# Side-chain replacements in a nanobody against a DUF6922 protein

The site on this DUF6922 domain-containing protein from Bacillota mixes aromatic and aliphatic side chains with acidic and basic ones, spread over loops and helices. A binder must cover the nonpolar surfaces while accommodating the charges beside them. All structures and binding outcomes described here are computational predictions, not experimental measurements.

Target sequence: MKKTIPERFKIYFWDVNIDEIDLEKHKRFVIERILNYGDHQALFWLKENYDETMIKEAVKKSRNLTRKTARFWQAYFNLSEEEMRCFTKF

Starting nanobody: QVQLVESGGALVQPGGSLRLSCAASGFTVSSSGMRWYRQAPGKEREWVAGMNNGGDKTSYEDSVKGRFTISRDDARNTVYLQMNSLKPEDTAVYYCNVFTGGEYWGQGTQVTVSS

The predicted pose of the binder on its target:
């Protein structure tokens, strides 16, 4: 059975065709969206579907985190700016 | 294959206007939501504007609201960003972005706002 994004969280994906999202294949995209825009219930759902290692990797490798999100998760995971792509130059 | 090619970036004076184009191939822009991002030197890449797949909903980052307009031309399979009242703070590489079977990015186009 294929897991999908719960109805109450679909608003965080208003600008995509949500039926094309695969939670396994597109995990970085899903994690980025929820970390940037999700509420507490969305974050809880995220942690039920992705372990902290997957979330930490998304935080390190994403170039699309908002400043607020990037700084929060930088502190949470005790990461340096050099470890996070969103703070490095292209 | 899905490709996005941005163009129209230029050097303009403060207060000027510029229209960016994002030519799409490998999918139809009217079937997918489209977004513009920008990255200024030394900063994280930030969302600027977005449009849903129906084209009837748009949204903008606060600092560009009222100055920038996202639009599309379905016949040309192209998305635009009209940028008016440009400020030095708008200097950045601008990227378009789509999610269609996966996430895709263009290579970007440089916009420089300087006297």

Residues are numbered sequentially along each chain, not by an antibody scheme. Every replacement is in the binder, and each trial modifies and is compared with the incumbent, the best design up to that point.

## The target's tryptophan loop and hydrophobic patch

Trial 1 combines R35M, N52M, K57Y and S59V, and scores far below the starting design. In the incumbent, CDR1 Arg35 forms a salt bridge with target Asp15 and a hydrogen bond to its backbone, while CDR2 residues Asn52, Lys57 and Ser59 lie against target Trp14. The variant has no reliable modelled pose. Methionine cannot supply the polar links to Asp15, a plausible cost, although the accompanying changes prevent a firm assignment.

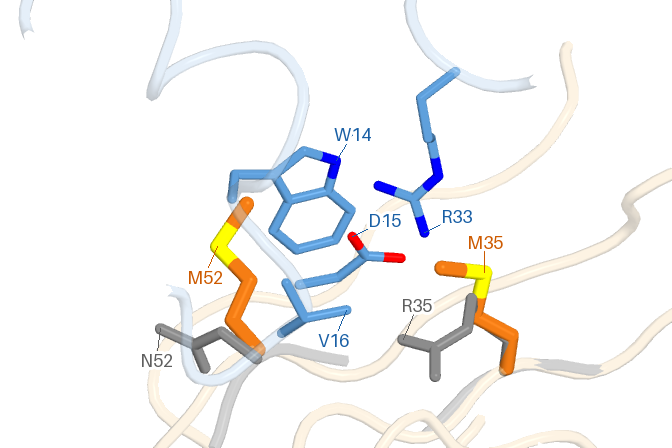
R35M and N52M overlaid on the incumbent's pose near target Trp14, Asp15 and Arg33, with old side chains gray, new ones orange and target residues blue. Here and below, any dashes link polar atoms that lie close in one sampled model; a bond that most other predictions lack is treated as absent in the text.

Trial 2, with R35K, K57R, F99Y and E103R, is expected to be a much weaker binder. In CDR3 of the incumbent, Phe99 rests on a target patch formed by Val16, Glu20, Ile21, His26 and Phe29, and Glu103 also meets target Phe29. Tyrosine adds a hydroxyl at this patch, arginine reverses the charge at 103, and lysine at 35 offers fewer hydrogen-bond donors. Any of these might explain why the variant cannot be placed with confidence.

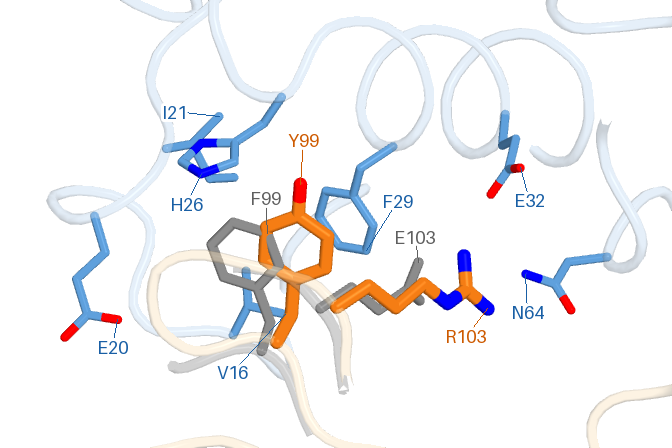
F99Y and E103R overlaid on the incumbent's pose beside target Val16, Ile21, His26, Phe29 and Glu32.

Trial 3 makes F99T alone, which is predicted to diminish binding sharply. No dependable pose remains. Threonine is short and partly polar, and probably cannot span the target surface from Val16 to Phe29 as the phenyl ring does.

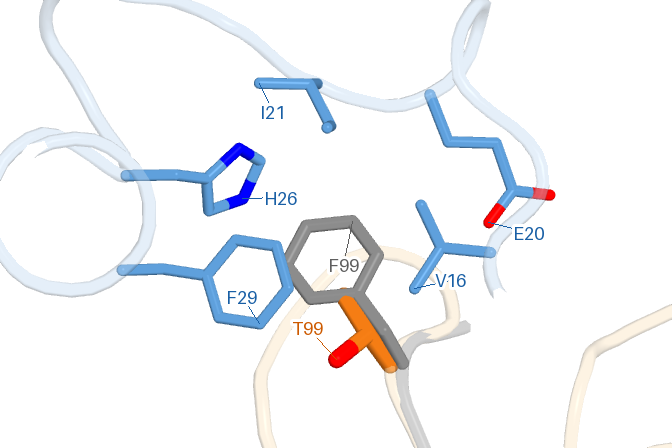
F99T overlaid on the incumbent's pose against target Val16, Glu20, Ile21, His26 and Phe29.

In trial 4, K57Y with E103Y comes out far behind in the prediction. Aromatic rings might seem natural partners for target Trp14 and Phe29, which binder Lys57 and Glu103 respectively touch, yet the docking becomes uncertain. Flexible, charged chains may fit these positions better than rigid rings.

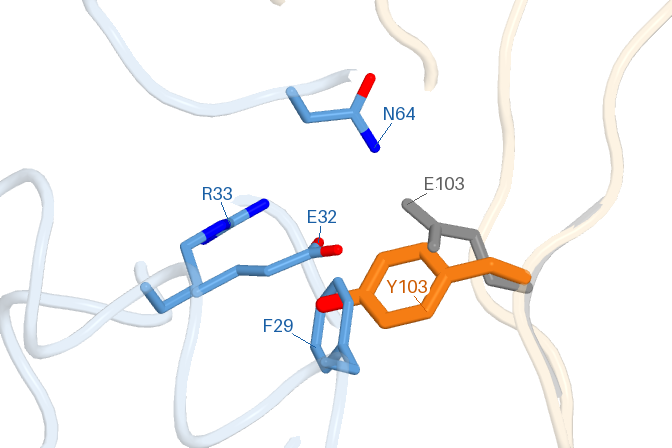
E103Y overlaid on the incumbent's pose near target Phe29, Glu32, Arg33 and Asn64.

Trial 5 introduces G33D, R35M, G50F and G101L, a set predicted to be severely damaging. The binding mode is unresolved. Binder Gly33 and Gly50 had only grazed target Asp15 and Trp14, respectively, and binder Gly101 had hydrogen-bonded through its backbone to target Glu20. Adding an acid near Asp15 while removing its salt-bridge partner could be costly, as could crowding Trp14, but the effects are not separated.

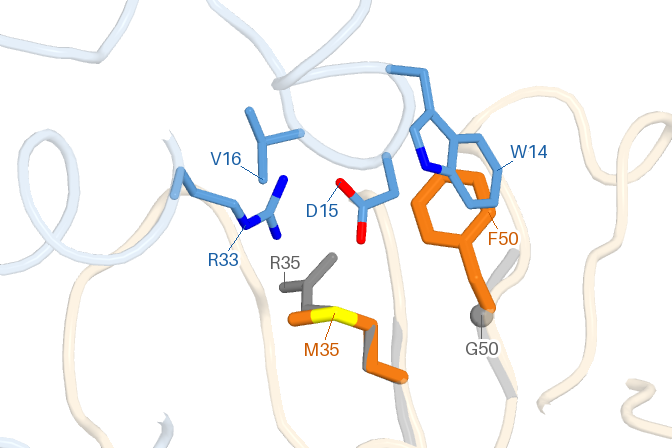
R35M and G50F overlaid on the incumbent's pose near target Trp14, Asp15, Val16 and Arg33.

## The binder's CDR1, CDR2 and position 103

Trial 6 brings together S32H, N53S, G54P and K57R, and scores above the incumbent. Binder Ser32 had no persistent target contact, whereas His32 hydrogen-bonds to target Glu20, and the backbone of binder Gly101 gains a hydrogen bond to target His26. Of the other new residues, Ser53 brushes target Asn17, Pro54 makes no lasting contact, and Arg57 lies on target Trp14 as lysine did. The added hydrogen bonds are a reasonable explanation, though no replacement is isolated. All four are carried forward.

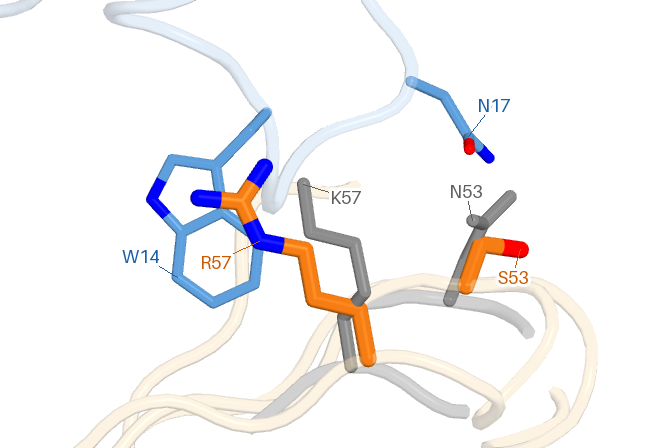
K57R and N53S beside target Trp14 and Asn17.

Trial 7 tests E103N alone and is expected to bind far more weakly. Binder Glu103 sits near the like-charged target Glu32, so a neutral residue might have relieved repulsion, but the variant lacks a credible pose. The shorter asparagine may lose the packing on target Phe29, or the charge may matter in a way the contacts do not show.

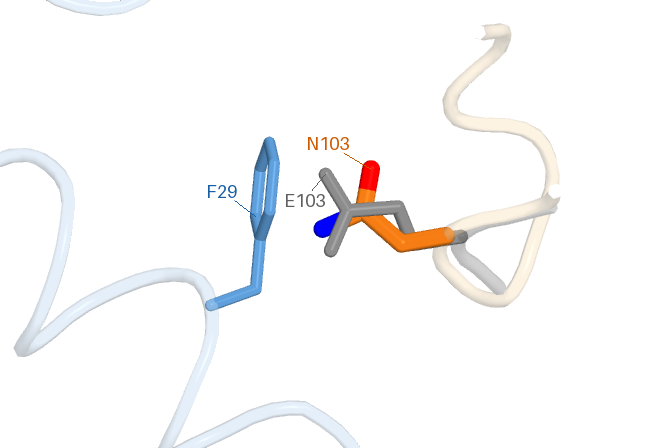
E103N overlaid on the incumbent's pose next to target Phe29.

In trial 8, S53Y and E103S are predicted to diminish binding greatly. Position 53 acquires a large ring where serine skimmed target Asn17, and position 103 loses most of the chain that met target Phe29. The complex is no longer well defined. Given trial 7, losing the glutamate could be sufficient, so the tyrosine cannot be judged.

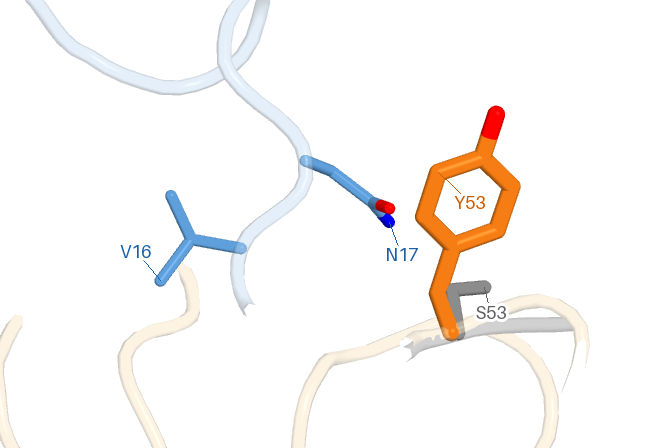
S53Y overlaid on the incumbent's pose near target Val16 and Asn17.

Trial 9, the reversion R57K, is predicted to be tolerated, scoring about level with the incumbent. Lysine makes only glancing contact with target Trp14, and framework Arg45 loses a hydrogen bond to target Asn64. Either long, basic residue appears to serve, which suggests that K57R contributed little in trial 6. The incumbent stays, with Arg57.

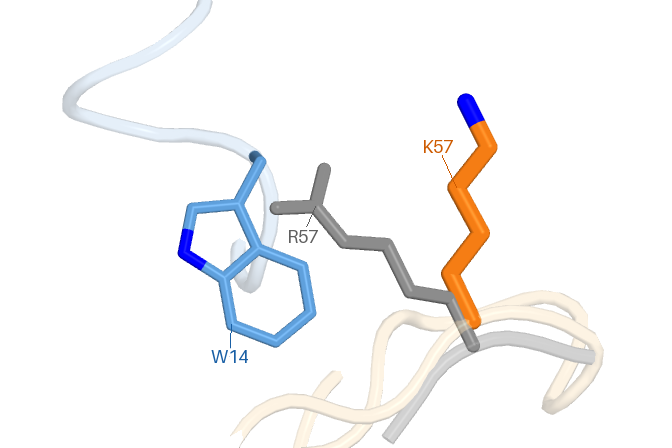
R57K beside target Trp14.

## The polar rim at target Asn17 and Glu20

Trial 10 applies S31T, H32N, G33S and G101R, and falls far below the incumbent in the prediction. Here the incumbent hydrogen-bonds to the target through the Ser31 backbone (to Asn17), His32 (to Glu20) and the Gly101 backbone (to Glu20 and His26). The variant has no trustworthy placement. Asparagine may be too short to stand in for histidine, and arginine at 101 does not rescue the set despite the nearby acid.

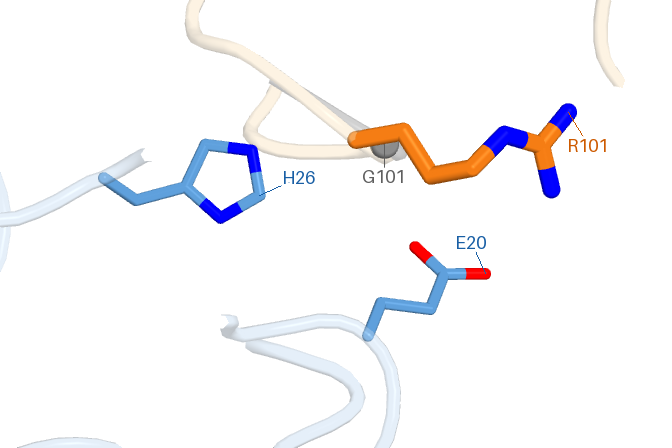
G101R overlaid on the incumbent's pose near target Glu20 and His26.

Trial 11, comprising H32N, M51I, T100R and G102T, is also expected to be a much weaker binder. Binder Met51 had light contact with target Trp14 and Asp15, Thr100 with target Glu20, and Gly102 with target His26. With the pose indeterminate, the shared H32N is a suspect, but branching at 102 could equally disturb the CDR3 backbone.

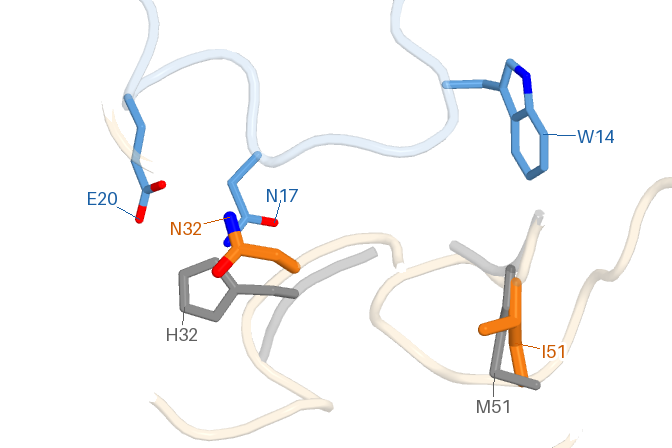
H32N and M51I overlaid on the incumbent's pose near target Trp14, Asn17 and Glu20.

Trial 12 pairs S31T with T100V and is predicted to boost binding. Binder Thr31 keeps the backbone hydrogen bond to target Asn17, and Val100, like the threonine before it, scarcely reaches target Glu20. The visible gain is indirect: binder His32 now hydrogen-bonds to Asn17 as well. These conservative changes may adjust how the loops sit, although their shares are unknown. Both enter the incumbent.

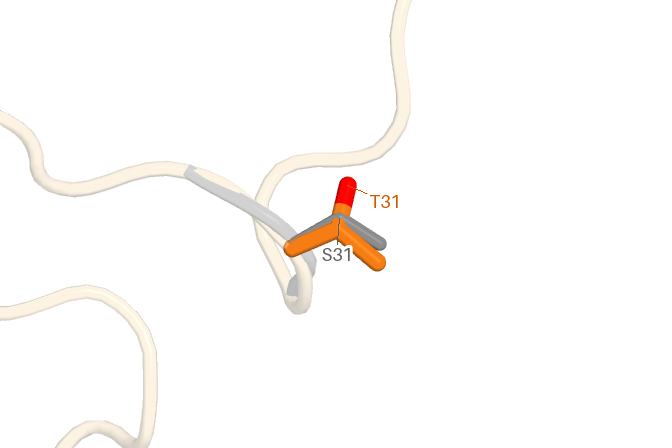
S31T, with no target residue close enough to be drawn.

## The binder's CDR2 face and CDR3 loop

Trial 13 makes the single replacement N52W, which is predicted to be highly damaging. Binder Asn52 lies directly against target Trp14, and with tryptophan there the model finds no convincing arrangement. The site probably lacks room for a second indole, a reading compatible with the larger methionine in trial 1.

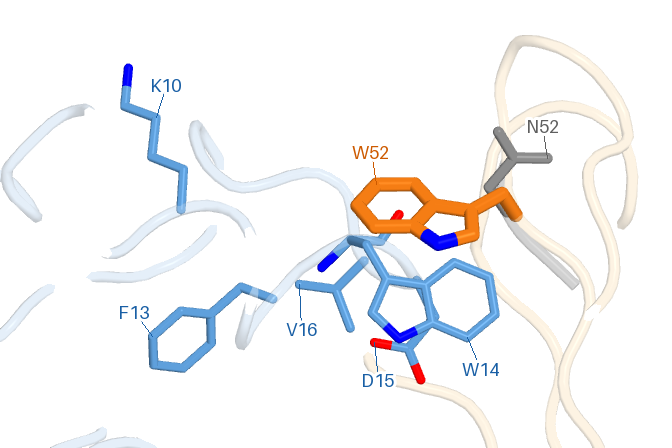
N52W overlaid on the incumbent's pose near target Lys10, Phe13, Trp14 and Asp15.

Trial 14, G50S with E103Q, scores far below the incumbent. A pose is retained, and locally it looks favorable. Binder Ser50 contacts target Trp14 and Asp15 and hydrogen-bonds to the latter, while binder Gln103 still meets target Phe29 without the like-charge pairing. However, framework Glu44 loses its salt bridge with target Arg67, and framework Arg45 its hydrogen bond to target Asn64. Local gains may therefore come at the expense of distant contacts, though either replacement could be responsible.

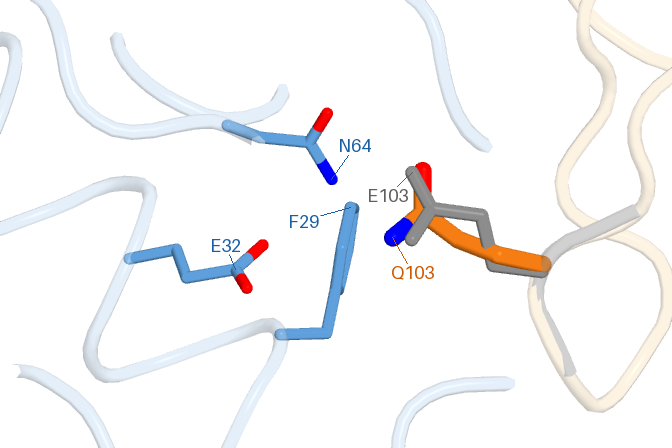
E103Q near target Phe29, Glu32 and Asn64.

In trial 15, H32L and G102R come out far behind in the prediction. Leucine cannot reproduce the hydrogen bonds from binder His32 to target Asn17 and Glu20, and arginine adds bulk and charge where glycine just reached target His26. Either could account for the absence of a settled pose.

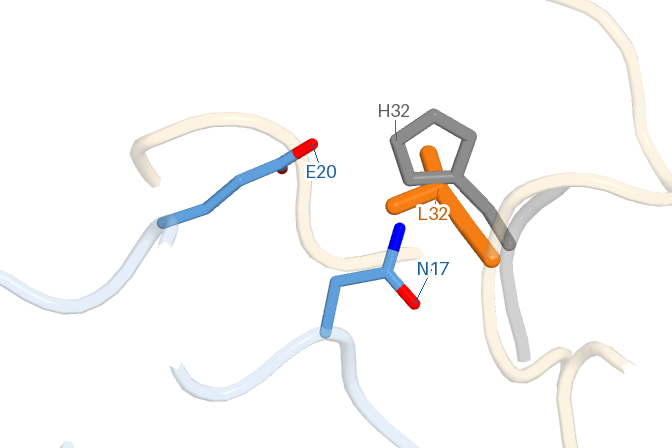
H32L overlaid on the incumbent's pose beside target Asn17 and Glu20.

Trial 16 tests G101L alone, and it is predicted to be advantageous. Binder Leu101 preserves the backbone hydrogen bonds to target Glu20 and His26 and adds side-chain packing against Glu20, presumably along its methylene groups. This apparently outweighs the loss of the bond between binder His32 and target Asn17, and the replacement is retained. Its presence in trial 5 shows how a combination can conceal a useful change.

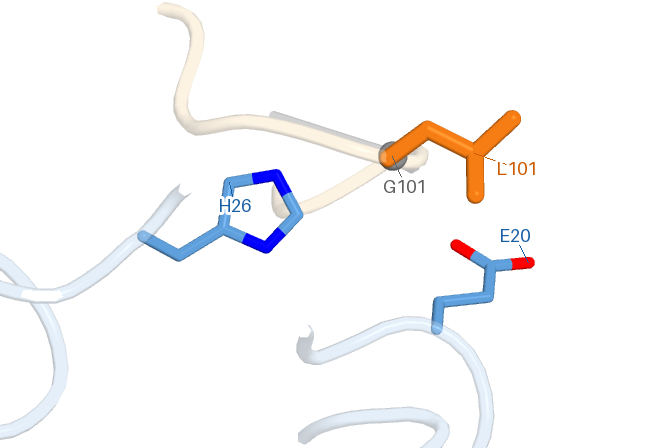
G101L beside target Glu20 and His26.

Trial 17 combines G33A and E103L and is expected to weaken binding substantially. Alanine adds a methyl group where binder Gly33 skirted target Asp15, and leucine offers a nonpolar partner for target Phe29, but the pose becomes doubtful. Every variant lacking binder Glu103 has fared badly, whether the substitute is basic, polar or hydrophobic. The contacts do not explain this pattern, and only E103N is tested alone.

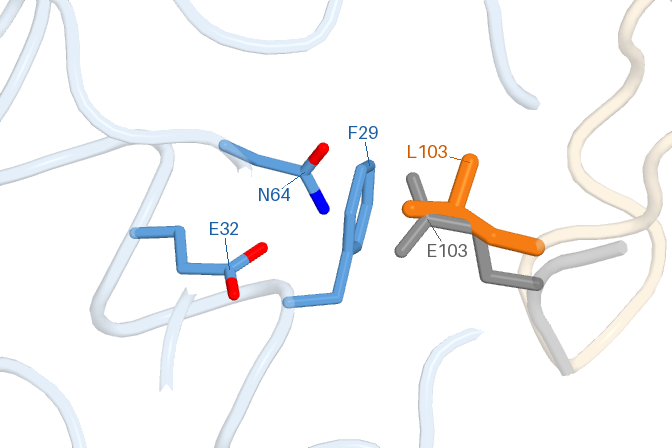
E103L near target Phe29, Glu32 and Asn64.

Trial 18, with G50S, S53I, S59D and F99G, scores far below the incumbent. No binding geometry is established. Isoleucine removes the hydroxyl of binder Ser53, which by now hydrogen-bonds to target Asn17, and positions 50 and 59 both change beside target Trp14. Glycine at 99 also strips the ring from the hydrophobic patch, which trial 3 suggests would be enough by itself.

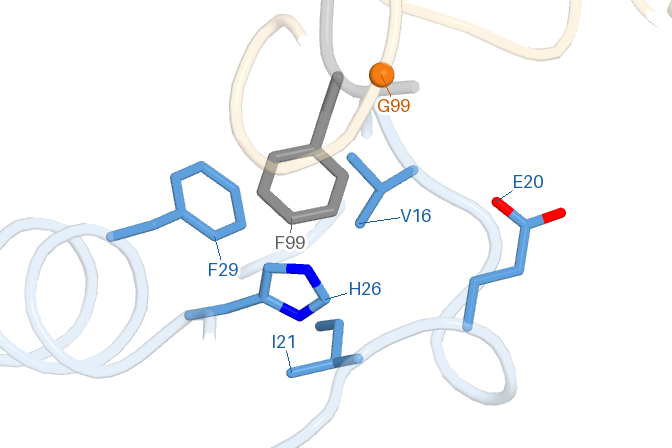
F99G against target Val16, Glu20, Ile21, His26 and Phe29.

## The whole interface

The best design is that of trial 16, carrying S31T, S32H, N53S, G54P, K57R, T100V and G101L. It is expected to be a much stronger binder than the starting nanobody, and its interface is predicted with confidence.

Final nanobody: QVQLVESGGALVQPGGSLRLSCAASGFTVSTHGMRWYRQAPGKEREWVAGMNSPGDRTSYEDSVKGRFTISRDDARNTVYLQMNSLKPEDTAVYYCNVFVLGEYWGQGTQVTVSS

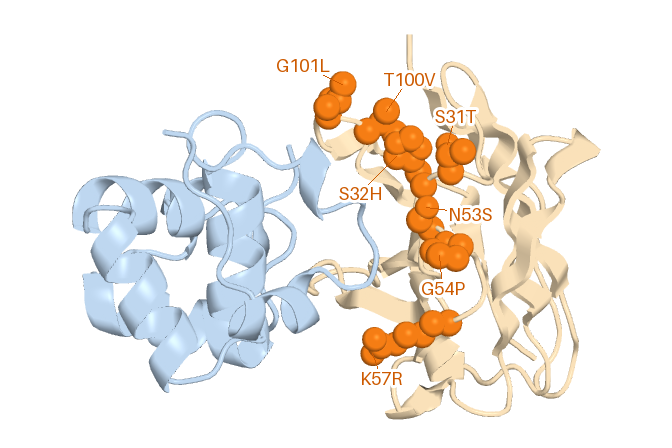
The final complex, with the target pale blue, the binder pale orange and side chains that differ from the start as orange spheres.

The predictions favor phenylalanine at binder position 99, covering the target's hydrophobic patch, and glutamate at 103, beside target Phe29 despite the neighboring acid. At the polar rim, they favor leucine at 101, which adds packing on target Glu20 while keeping the backbone hydrogen bonds. Histidine at 32 and serine at 53 supply hydrogen bonds to target Glu20 and Asn17, respectively, and Thr31 with Val100 is favored as a pair. Target Trp14 appears best met by compact residues at binder positions 52 and 59 and by arginine or lysine at 57.

Binder Arg35, paired with target Asp15, seems worth preserving, although it is never replaced alone. So do the framework contacts of Glu44 with target Arg67, and of Arg45 and Trp105 with target Asn64. The predictions disfavor shrinking position 99, placing a bulky ring at 52 and replacing Glu103. With less certainty, they also argue against altering His32 or enlarging the binder's glycines at 33, 50 and 102.